Designing a minibinder against a SPOCS domain

The binder must grip a surface made of β-strands, where nonpolar side chains lie among charged ones and backbone groups. Covering the nonpolar parts releases water, but any polar group buried along the way needs a new partner. The target is a SPOCS domain-containing protein from Eubacteriales, possibly just one domain of it, and the binder is a helical protein of 66 residues. Every structure and binding effect described here is predicted by computation, not measured.

Target sequence: MGTKVYDLIAYSGLADTLPDYSLRTNPTFKEINVDEMLQIPEQKPDIEQIIRVIAKANILCTKIIETPVSVDATTGERVETEAVDGTILTGYKVGVLGKIDQKIEYVADEETQSVHSAHFSIPFCAHIVLPLSFTPDQGVKVIPYIEDIYALQCDNRNIFKNVTILLDVLIGN

Starting binder: STARERALEELEEFFREKHGTQQTAEEAAEMFTEEQAEKFIEGFKKIRNSEGAVEKMIELLAELLN

Co-folded model of the target and the binder:
């Protein structure tokens, strides 16, 4: 599990290594940002100093989704199709549901300066275009890699947090 | 409106005040069939104003999409 320290906060849960896409044929992946505003639960004390943020991403399910696609009239094969938003479509994408489980450790704003923790979960979703060579009988596996974690204490009870995740798609058989 | 559109509206309203992004709401709603969206709307009514609503919503999403 990768770690970093920035501005007195220790971050844990970073991926130790990332996929090397220069070595893969038809790399399929998507990078997403998951932002949230976290509030310390009412029964816990105010924050003096965040000291550690731990995050773990898990994939909960995946689903193959058909997308519009052009077909070559002569060969019958799918041809890349540009969507209105500029996305290149191929006929299929994988829909991904995941979650980030998080732990915030902090020094409380109280005389004892005791250490407290709070736990949070947040869902994330992504849609990732699959290559033209994909057929629905192939298996798909999605592996999340946390690239970066950042937390900013906004006030004594509120934290802005950003997690950057690389979603690597492995297509089998 | 379709059930998928109504499910999206529920997710967007929930995330406006709480946690998560509008993009997550849109992408989750697109994964539903109409039947799954109807089940989401029904199940979410029971949990949206309860303690631990985000965690319960994640469990509901995973159950319906599994």
């Amino acid at each position: 599990m990768g770690t970093k320290v920035y501005d007195l906060i220790a971050y844990s849960g970073l991926a130790d290594t990332l996929p090397d896409y220069s070595l893969r044929t038809n790399p399929t992946f998507k990078e997403i940002n998951v932002d949230e505003m976290l509030q310390i639960p009412e029964q816990k004390p105010d924050i003096e100093q965040i000291i550690r943020v731990i995050a773990k991403a898990n994939i909960l399910c995946t689903k193959i989704i058909e997308t519009p696609v052009s077909v070559d009239a002569t060969t019958g094969e799918r041809v890349e199709t540009e969507a209105v938003d500029g996305t290149i479509l191929t006929g299929y994408k994988v829909g991904v549901l995941g979650k980030i489980d998080q732990k915030i450790e902090y020094v409380a704003d109280e005389e004892t300066q005791s250490v407290h923790s709070a736990h949070f979960s947040i869902p994330f979703c992504a849609h990732i275009v699959l290559p033209l060579s994909f057929t629905p009988d192939q298996g798909v596996k999605v592996i999340p890699y946390i690239e970066d974690i950042y937390a900013l204490q906004c006030d004594n009870r509120n934290i802005f947090k950003n997690v950057t995740i690389l979603l690597d798609v492995l297509i089998g058989n | 409106s379709t059930a998928r559109e109504r499910a999206l509206e529920e997710l967007e309203e929930f995330f406006r005040e709480k946690h998560g992004t509008q993009q997550t709401a849109e992408e989750a709603a697109e994964m539903f069939t109409e039947e799954q969206a109807e089940k989401f709307i029904e199940g979410f009514k029971k949990i949206r104003n309860s303690e631990g609503a985000v965690e319960k919503m994640i469990e509901l999403l995973a159950e319906l999409l599994n």

Each candidate carries one mutation and is compared with the parent sequence, the best design so far. Mutations are always in the binder.

Does T33I improve binding to the target? Prediction: No, binding declines sharply. Binder T33 sits in a loop and only grazes target K63, yet with isoleucine no reliable binding pose emerges. So slight a contact does not explain the loss; the loop may need threonine's hydroxyl to hold its shape.

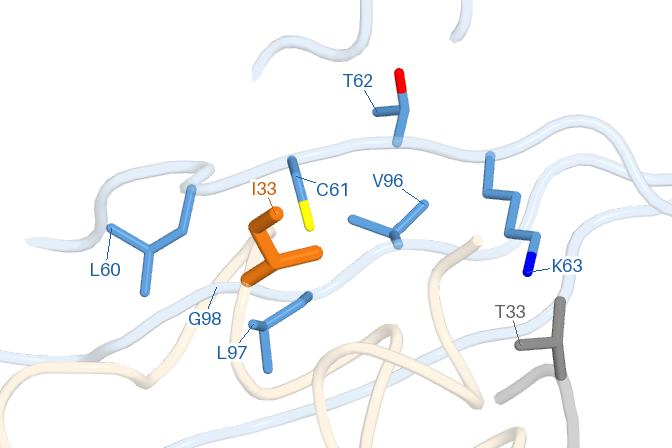
T33I laid onto the parent's pose near target K63 and L97, with the old side chain gray, the new one orange and target residues blue. Here and below, any dashes link polar atoms that lie close in one sampled model; the text follows the consensus of the predictions, so the two can differ.

Is complex formation favoured or disfavoured by I58H? Prediction: Strongly disfavoured. In helix 4, binder I58 rests against target K99, S121, I122 and P123. With histidine the complex has no dependable model, suggesting that a flat, polar ring cannot replace the branched hydrocarbon.

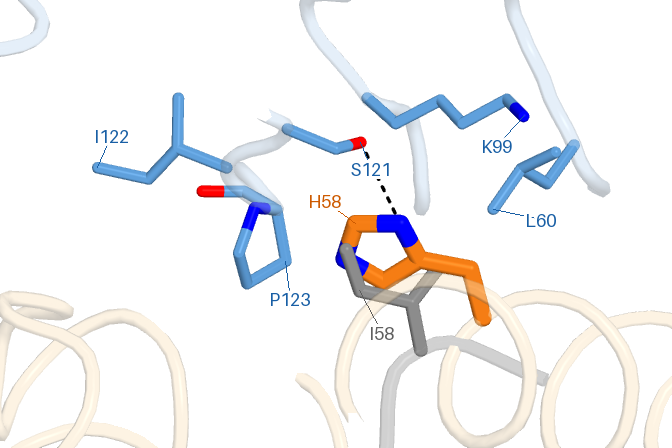
I58H beside target K99, S121, I122 and P123.

Does L65I leave binding intact? Prediction: Yes, essentially untouched, and the parent sequence stays. Near the end of helix 4, leucine lies against target C61; isoleucine keeps that contact and also reaches target K63. Binder H19 loses its hydrogen bond to the target M37 backbone, which may offset any gain.

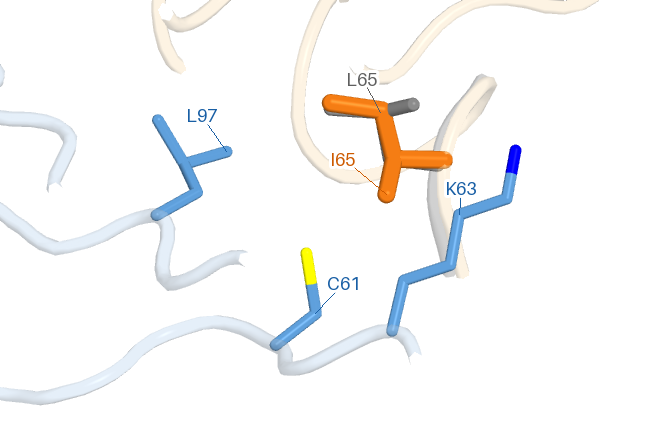
L65I with target C61, K63 and L97.

How does A62D compare with the parent sequence? Prediction: It underperforms. Both residues touch target L60 from helix 4, but aspartate presses a charge against a hydrocarbon, probably at a cost in hydration. The hydrogen bond from binder H19 to target M37 also disappears.

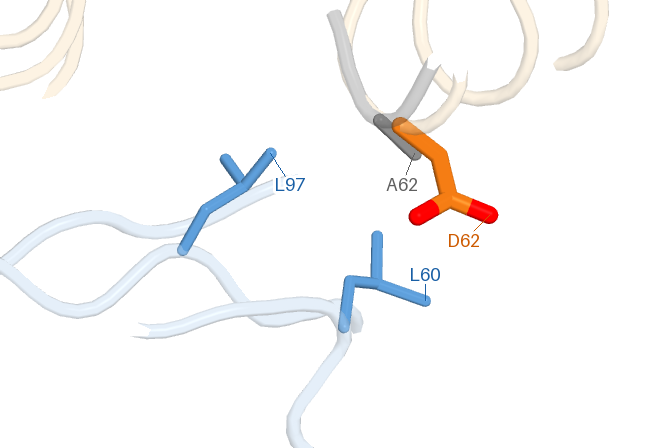
A62D next to target L60 and L97.

Is binding improved by L65S? Prediction: No, it falls steeply. Leucine covers target C61, whereas serine leaves the binder without a credible pose. Since isoleucine is tolerated, this position seems to need nonpolar bulk.

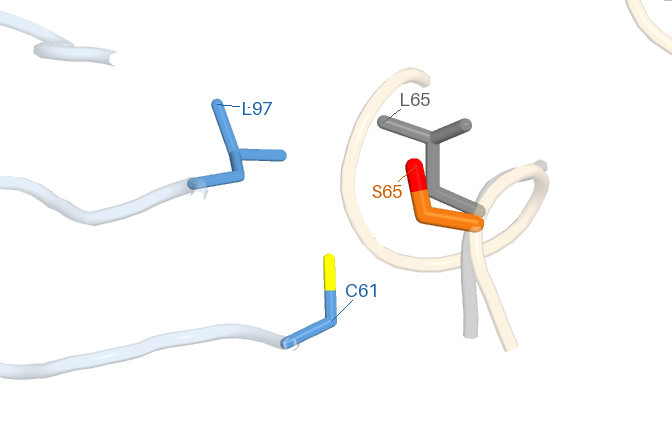
L65S near target C61 and L97.

Does I58L favour or disfavour the complex? Prediction: It disfavours it heavily. The fit against target K99 and S121 to P123 gives way to an uncertain placement of the binder. Leucine matches isoleucine in size and greasiness but branches farther from the backbone, so together with I58H this points to a need for a particular shape.

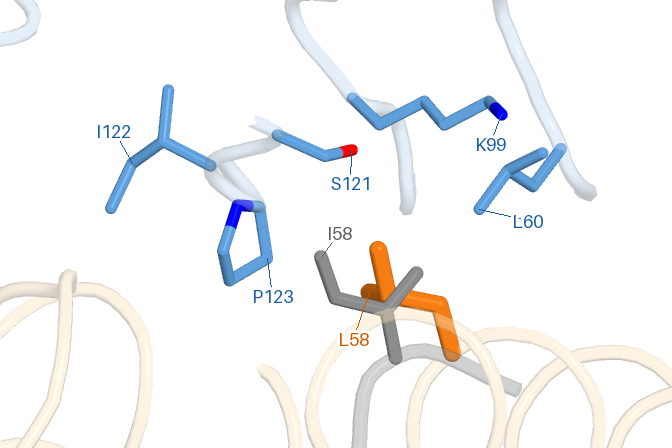
I58L among target L60, K99 and S121 to P123.

Is binding preserved with A28E? Prediction: No, it is severely impaired. Binder A28, in helix 2, just brushes target C125, and the glutamate version finds no convincing pose. A likely reason is that the carboxylate would be buried without a partner.

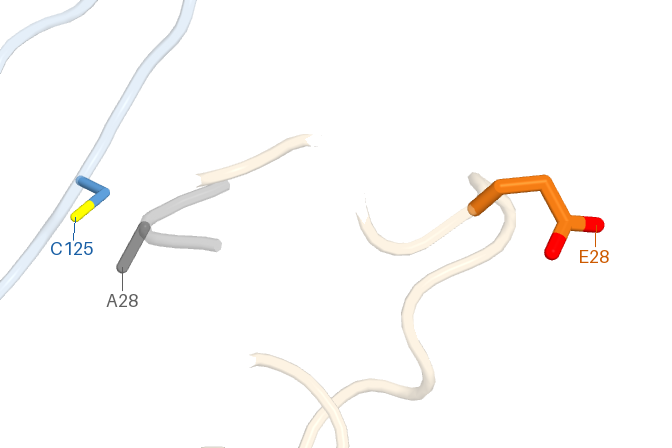
A28E laid onto the parent's pose beside target C125.

How does H19F affect the binder? Prediction: It outperforms the parent sequence by a wide margin and replaces it. In helix 1, histidine touches target M37 and hydrogen-bonds to its backbone. With phenylalanine the bond to M37 runs backbone to backbone, and the ring settles on target I122 and P123. Covering that nonpolar patch appears to outweigh binder E30 losing its salt bridge to target K93 and its packing on H127.

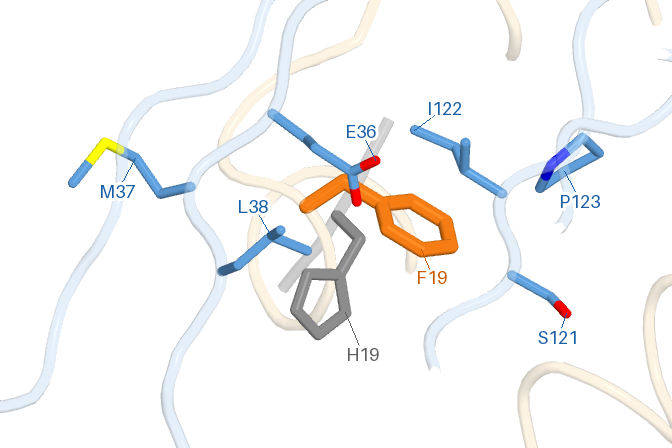
H19F with target M37, I122 and P123.

Does the T24G version bind better? Prediction: Yes, binding improves, and T24G joins H19F in the parent sequence. Threonine in this loop leans on target F124 and C125, while glycine scarcely meets C125. However, binder Q23 gains a hydrogen bond to the target N33 backbone, and binder E27 and E30 gain contact with target A126 and H127, respectively. Glycine's small size and flexibility may let its neighbours seat better.

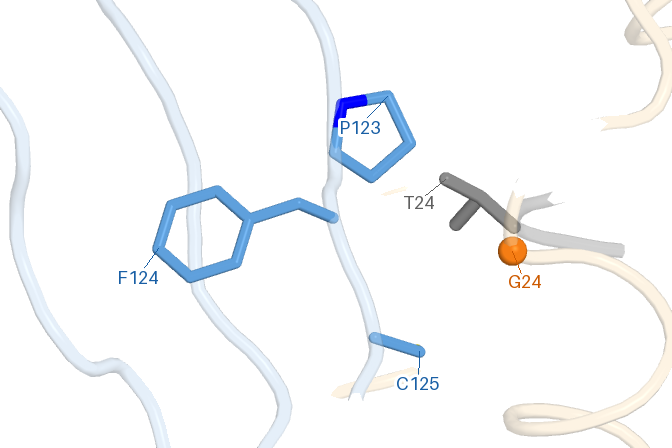
T24G alongside target P123, F124 and C125.

Is the complex favoured or disfavoured by Q23V? Prediction: Disfavoured. From the same loop, glutamine hydrogen-bonds to the backbone of target N33 and D35. Valine, shorter and lacking an amide, only skims N33, and the missing bonds plausibly explain the decline.

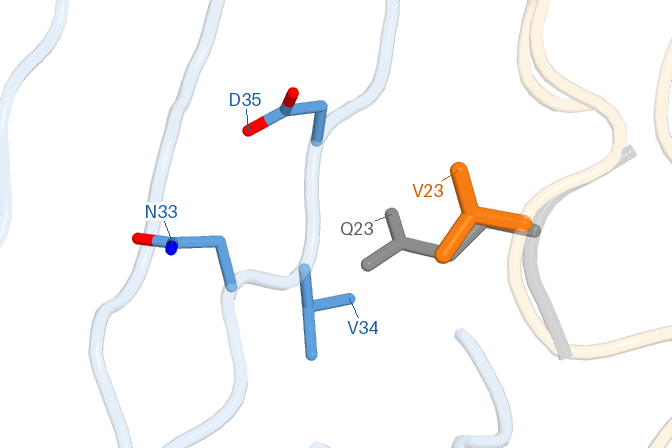
Q23V facing target N33, V34 and D35.

Does T2S leave binding intact? Prediction: Yes, practically unchanged, so it is not adopted. At the binder's N-terminal end, neither threonine nor serine makes lasting contact with the target.

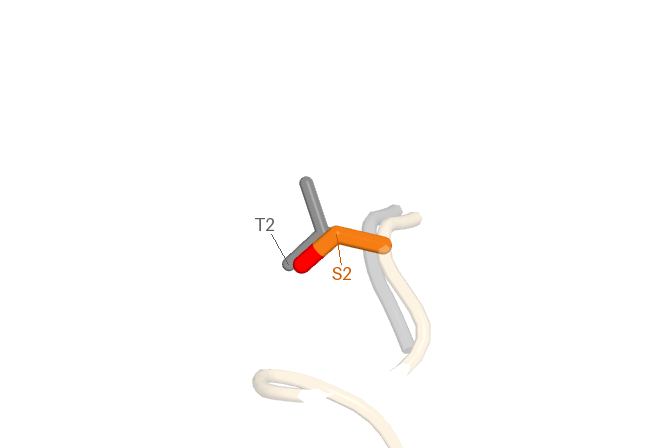
T2S, with no target residue close enough to draw.

How does V54L measure up to the parent sequence? Prediction: It falls far short. Valine in helix 4 lightly touches target S121, and leucine adds only a glancing contact with P123. Meanwhile, binder F19 and Q23 lose their bonds to target M37 and D35, respectively, and binder M57 leaves target P123. Leucine's shape may push the surrounding interface out of alignment.

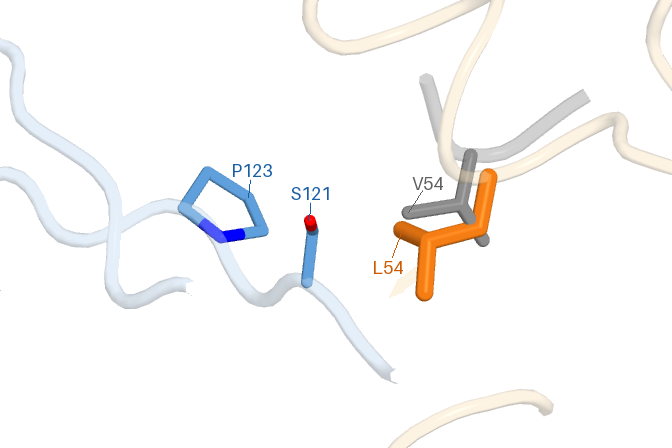
V54L near target S121 and P123.

Does F32E improve binding? Prediction: No, binding drops sharply. Binder F32, a loop residue, hardly touches target K63, but with glutamate no trustworthy pose remains. That contact explains little; the ring may instead support the binder's own fold.

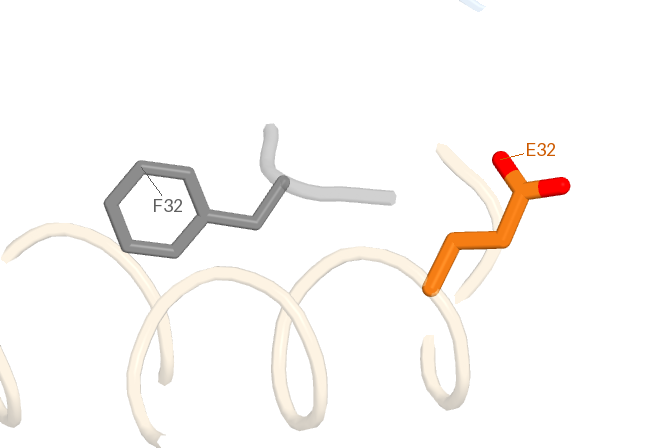
F32E laid onto the parent's pose, with no target residue near enough to show.

Is complex formation favoured or disfavoured by V54I? Prediction: Neither, and valine stays. Isoleucine turns the light touch on target S121 into fuller packing, to no clear benefit. Like valine and unlike leucine, it branches at the β-carbon, which may be what this position needs.

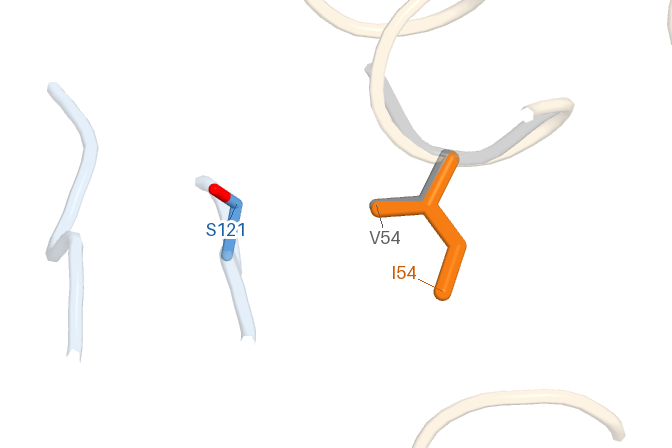
V54I beside target S121.

Does binding survive F19Q intact? Prediction: No, it is greatly weakened. Glutamine keeps the backbone bond to target M37 and the contact with I122, but loses P123. Binder E30 regains its salt bridge to target K93, while binder Q36 loses a hydrogen bond to target K63. With histidine also inferior, phenylalanine's advantage seems to lie in its nonpolar ring covering P123.

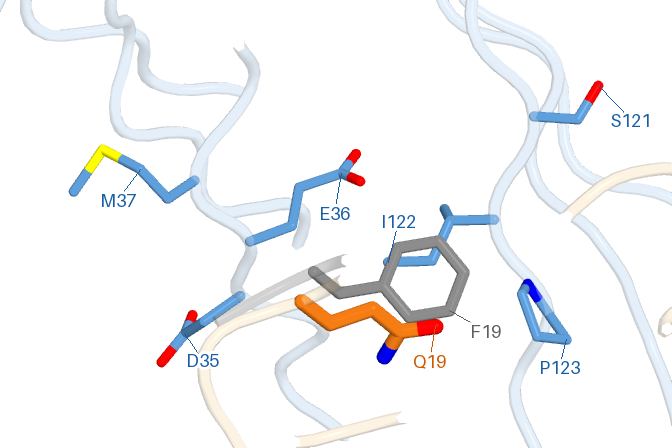
F19Q with target M37, I122 and P123.

How does A28I fare against the parent sequence? Prediction: It outperforms it and is carried forward. In the current parent, alanine rests on target C125; isoleucine also reaches target L97. Binder M31 shifts from target V96 to C125 and binder V54 settles on target S121, though binder E27 leaves target A126. Set beside A28E, this suggests a space that welcomes hydrocarbon and rejects charge.

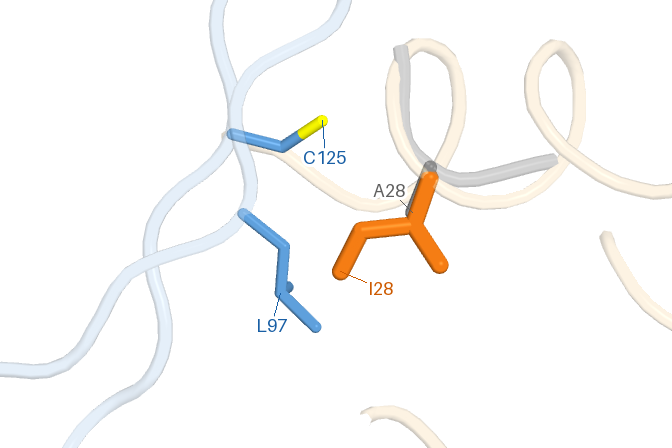
A28I near target L97 and C125.

Is binding improved in the E27R version? Prediction: No, it declines. In helix 2, either residue lies against target C125 and H127 and bonds to H127 through its backbone. Arginine, however, brings positive charge close to target K30 and K93, so repulsion is the likely cause.

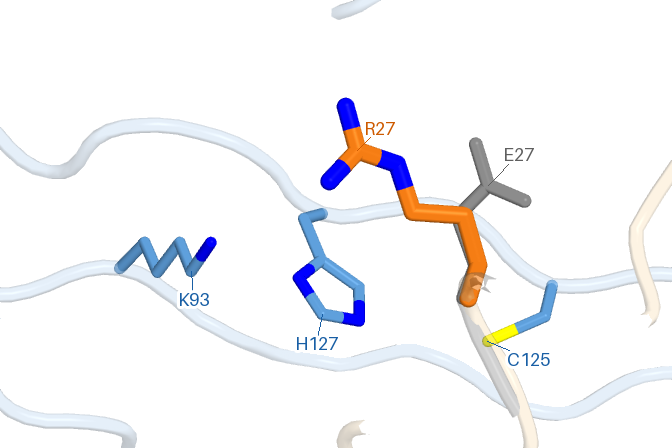
E27R with target K93, C125 and H127.

Does E30D favour or disfavour the complex? Prediction: Neither, so glutamate is retained. In helix 2, glutamate packs against target H127, which the shorter aspartate only just reaches. With the charge preserved, that packing seems to matter little.

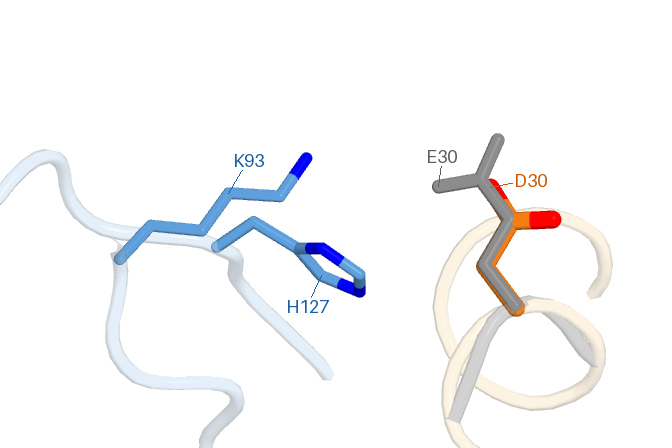
E30D near target K93 and H127.

Does N66W leave binding intact? Prediction: No, it impairs it. The binder's terminal asparagine grazes target L60 and C61, whereas tryptophan packs against target C61 and T62. But binder L61 loses target L97 and binder L65 loses target C61, so the large ring seems to gain its contacts at the expense of helix 4.

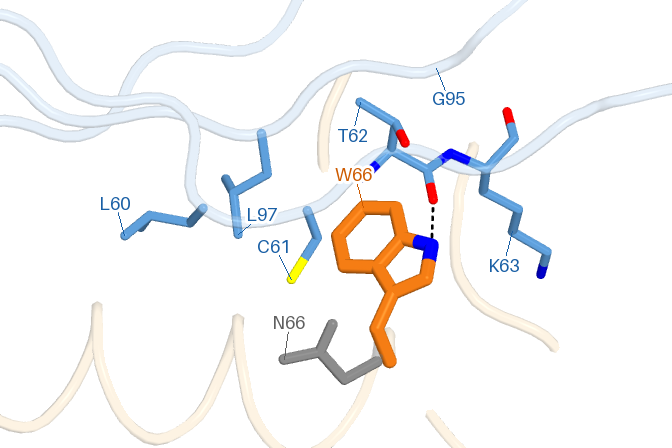
N66W beside target L60, C61, T62 and K63.

The best design overall combines H19F, T24G and A28I. It is predicted to bind far better than the starting binder, and its interface is modelled with confidence.

Final binder: STARERALEELEEFFREKFGTQQGAEEIAEMFTEEQAEKFIEGFKKIRNSEGAVEKMIELLAELLN

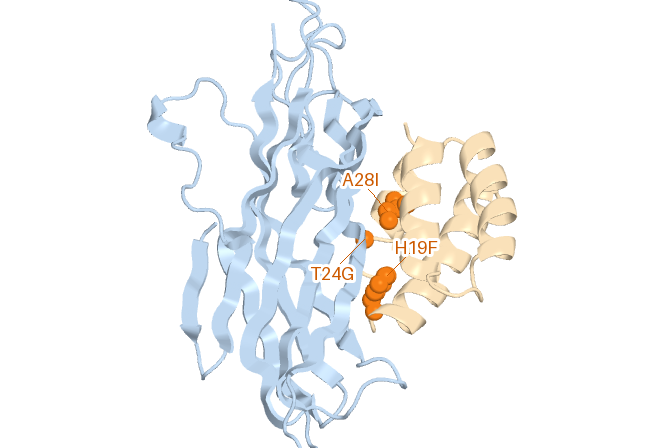
The final complex, with the target pale blue, the binder pale orange and side chains that differ from the start as orange spheres.

The predictions favour well-fitted nonpolar side chains at the heart of this interface. Around target I122 and P123, they prefer phenylalanine at binder position 19 and isoleucine at 58, accompanied by binder F15 and M57, which were not varied. Isoleucine at 28 joins binder L61 on target L97 and binder M31 on target C125. Position 65 suits leucine or isoleucine against target C61, and 54 suits valine or isoleucine beside target S121.

Among the polar contacts, the predictions favour glutamine at binder position 23 to bond with the target backbone at N33 and D35, with glycine next to it at 24. Glutamate is preferred to arginine at 27, near the target's lysines, and either acidic residue serves at 30. They disfavour negative charge at 28 and 62, polar replacements at 19, 58 and 65, leucine at 54 or 58, and tryptophan at 66. Binder F32 and T33 are best retained despite their slight contact with the target.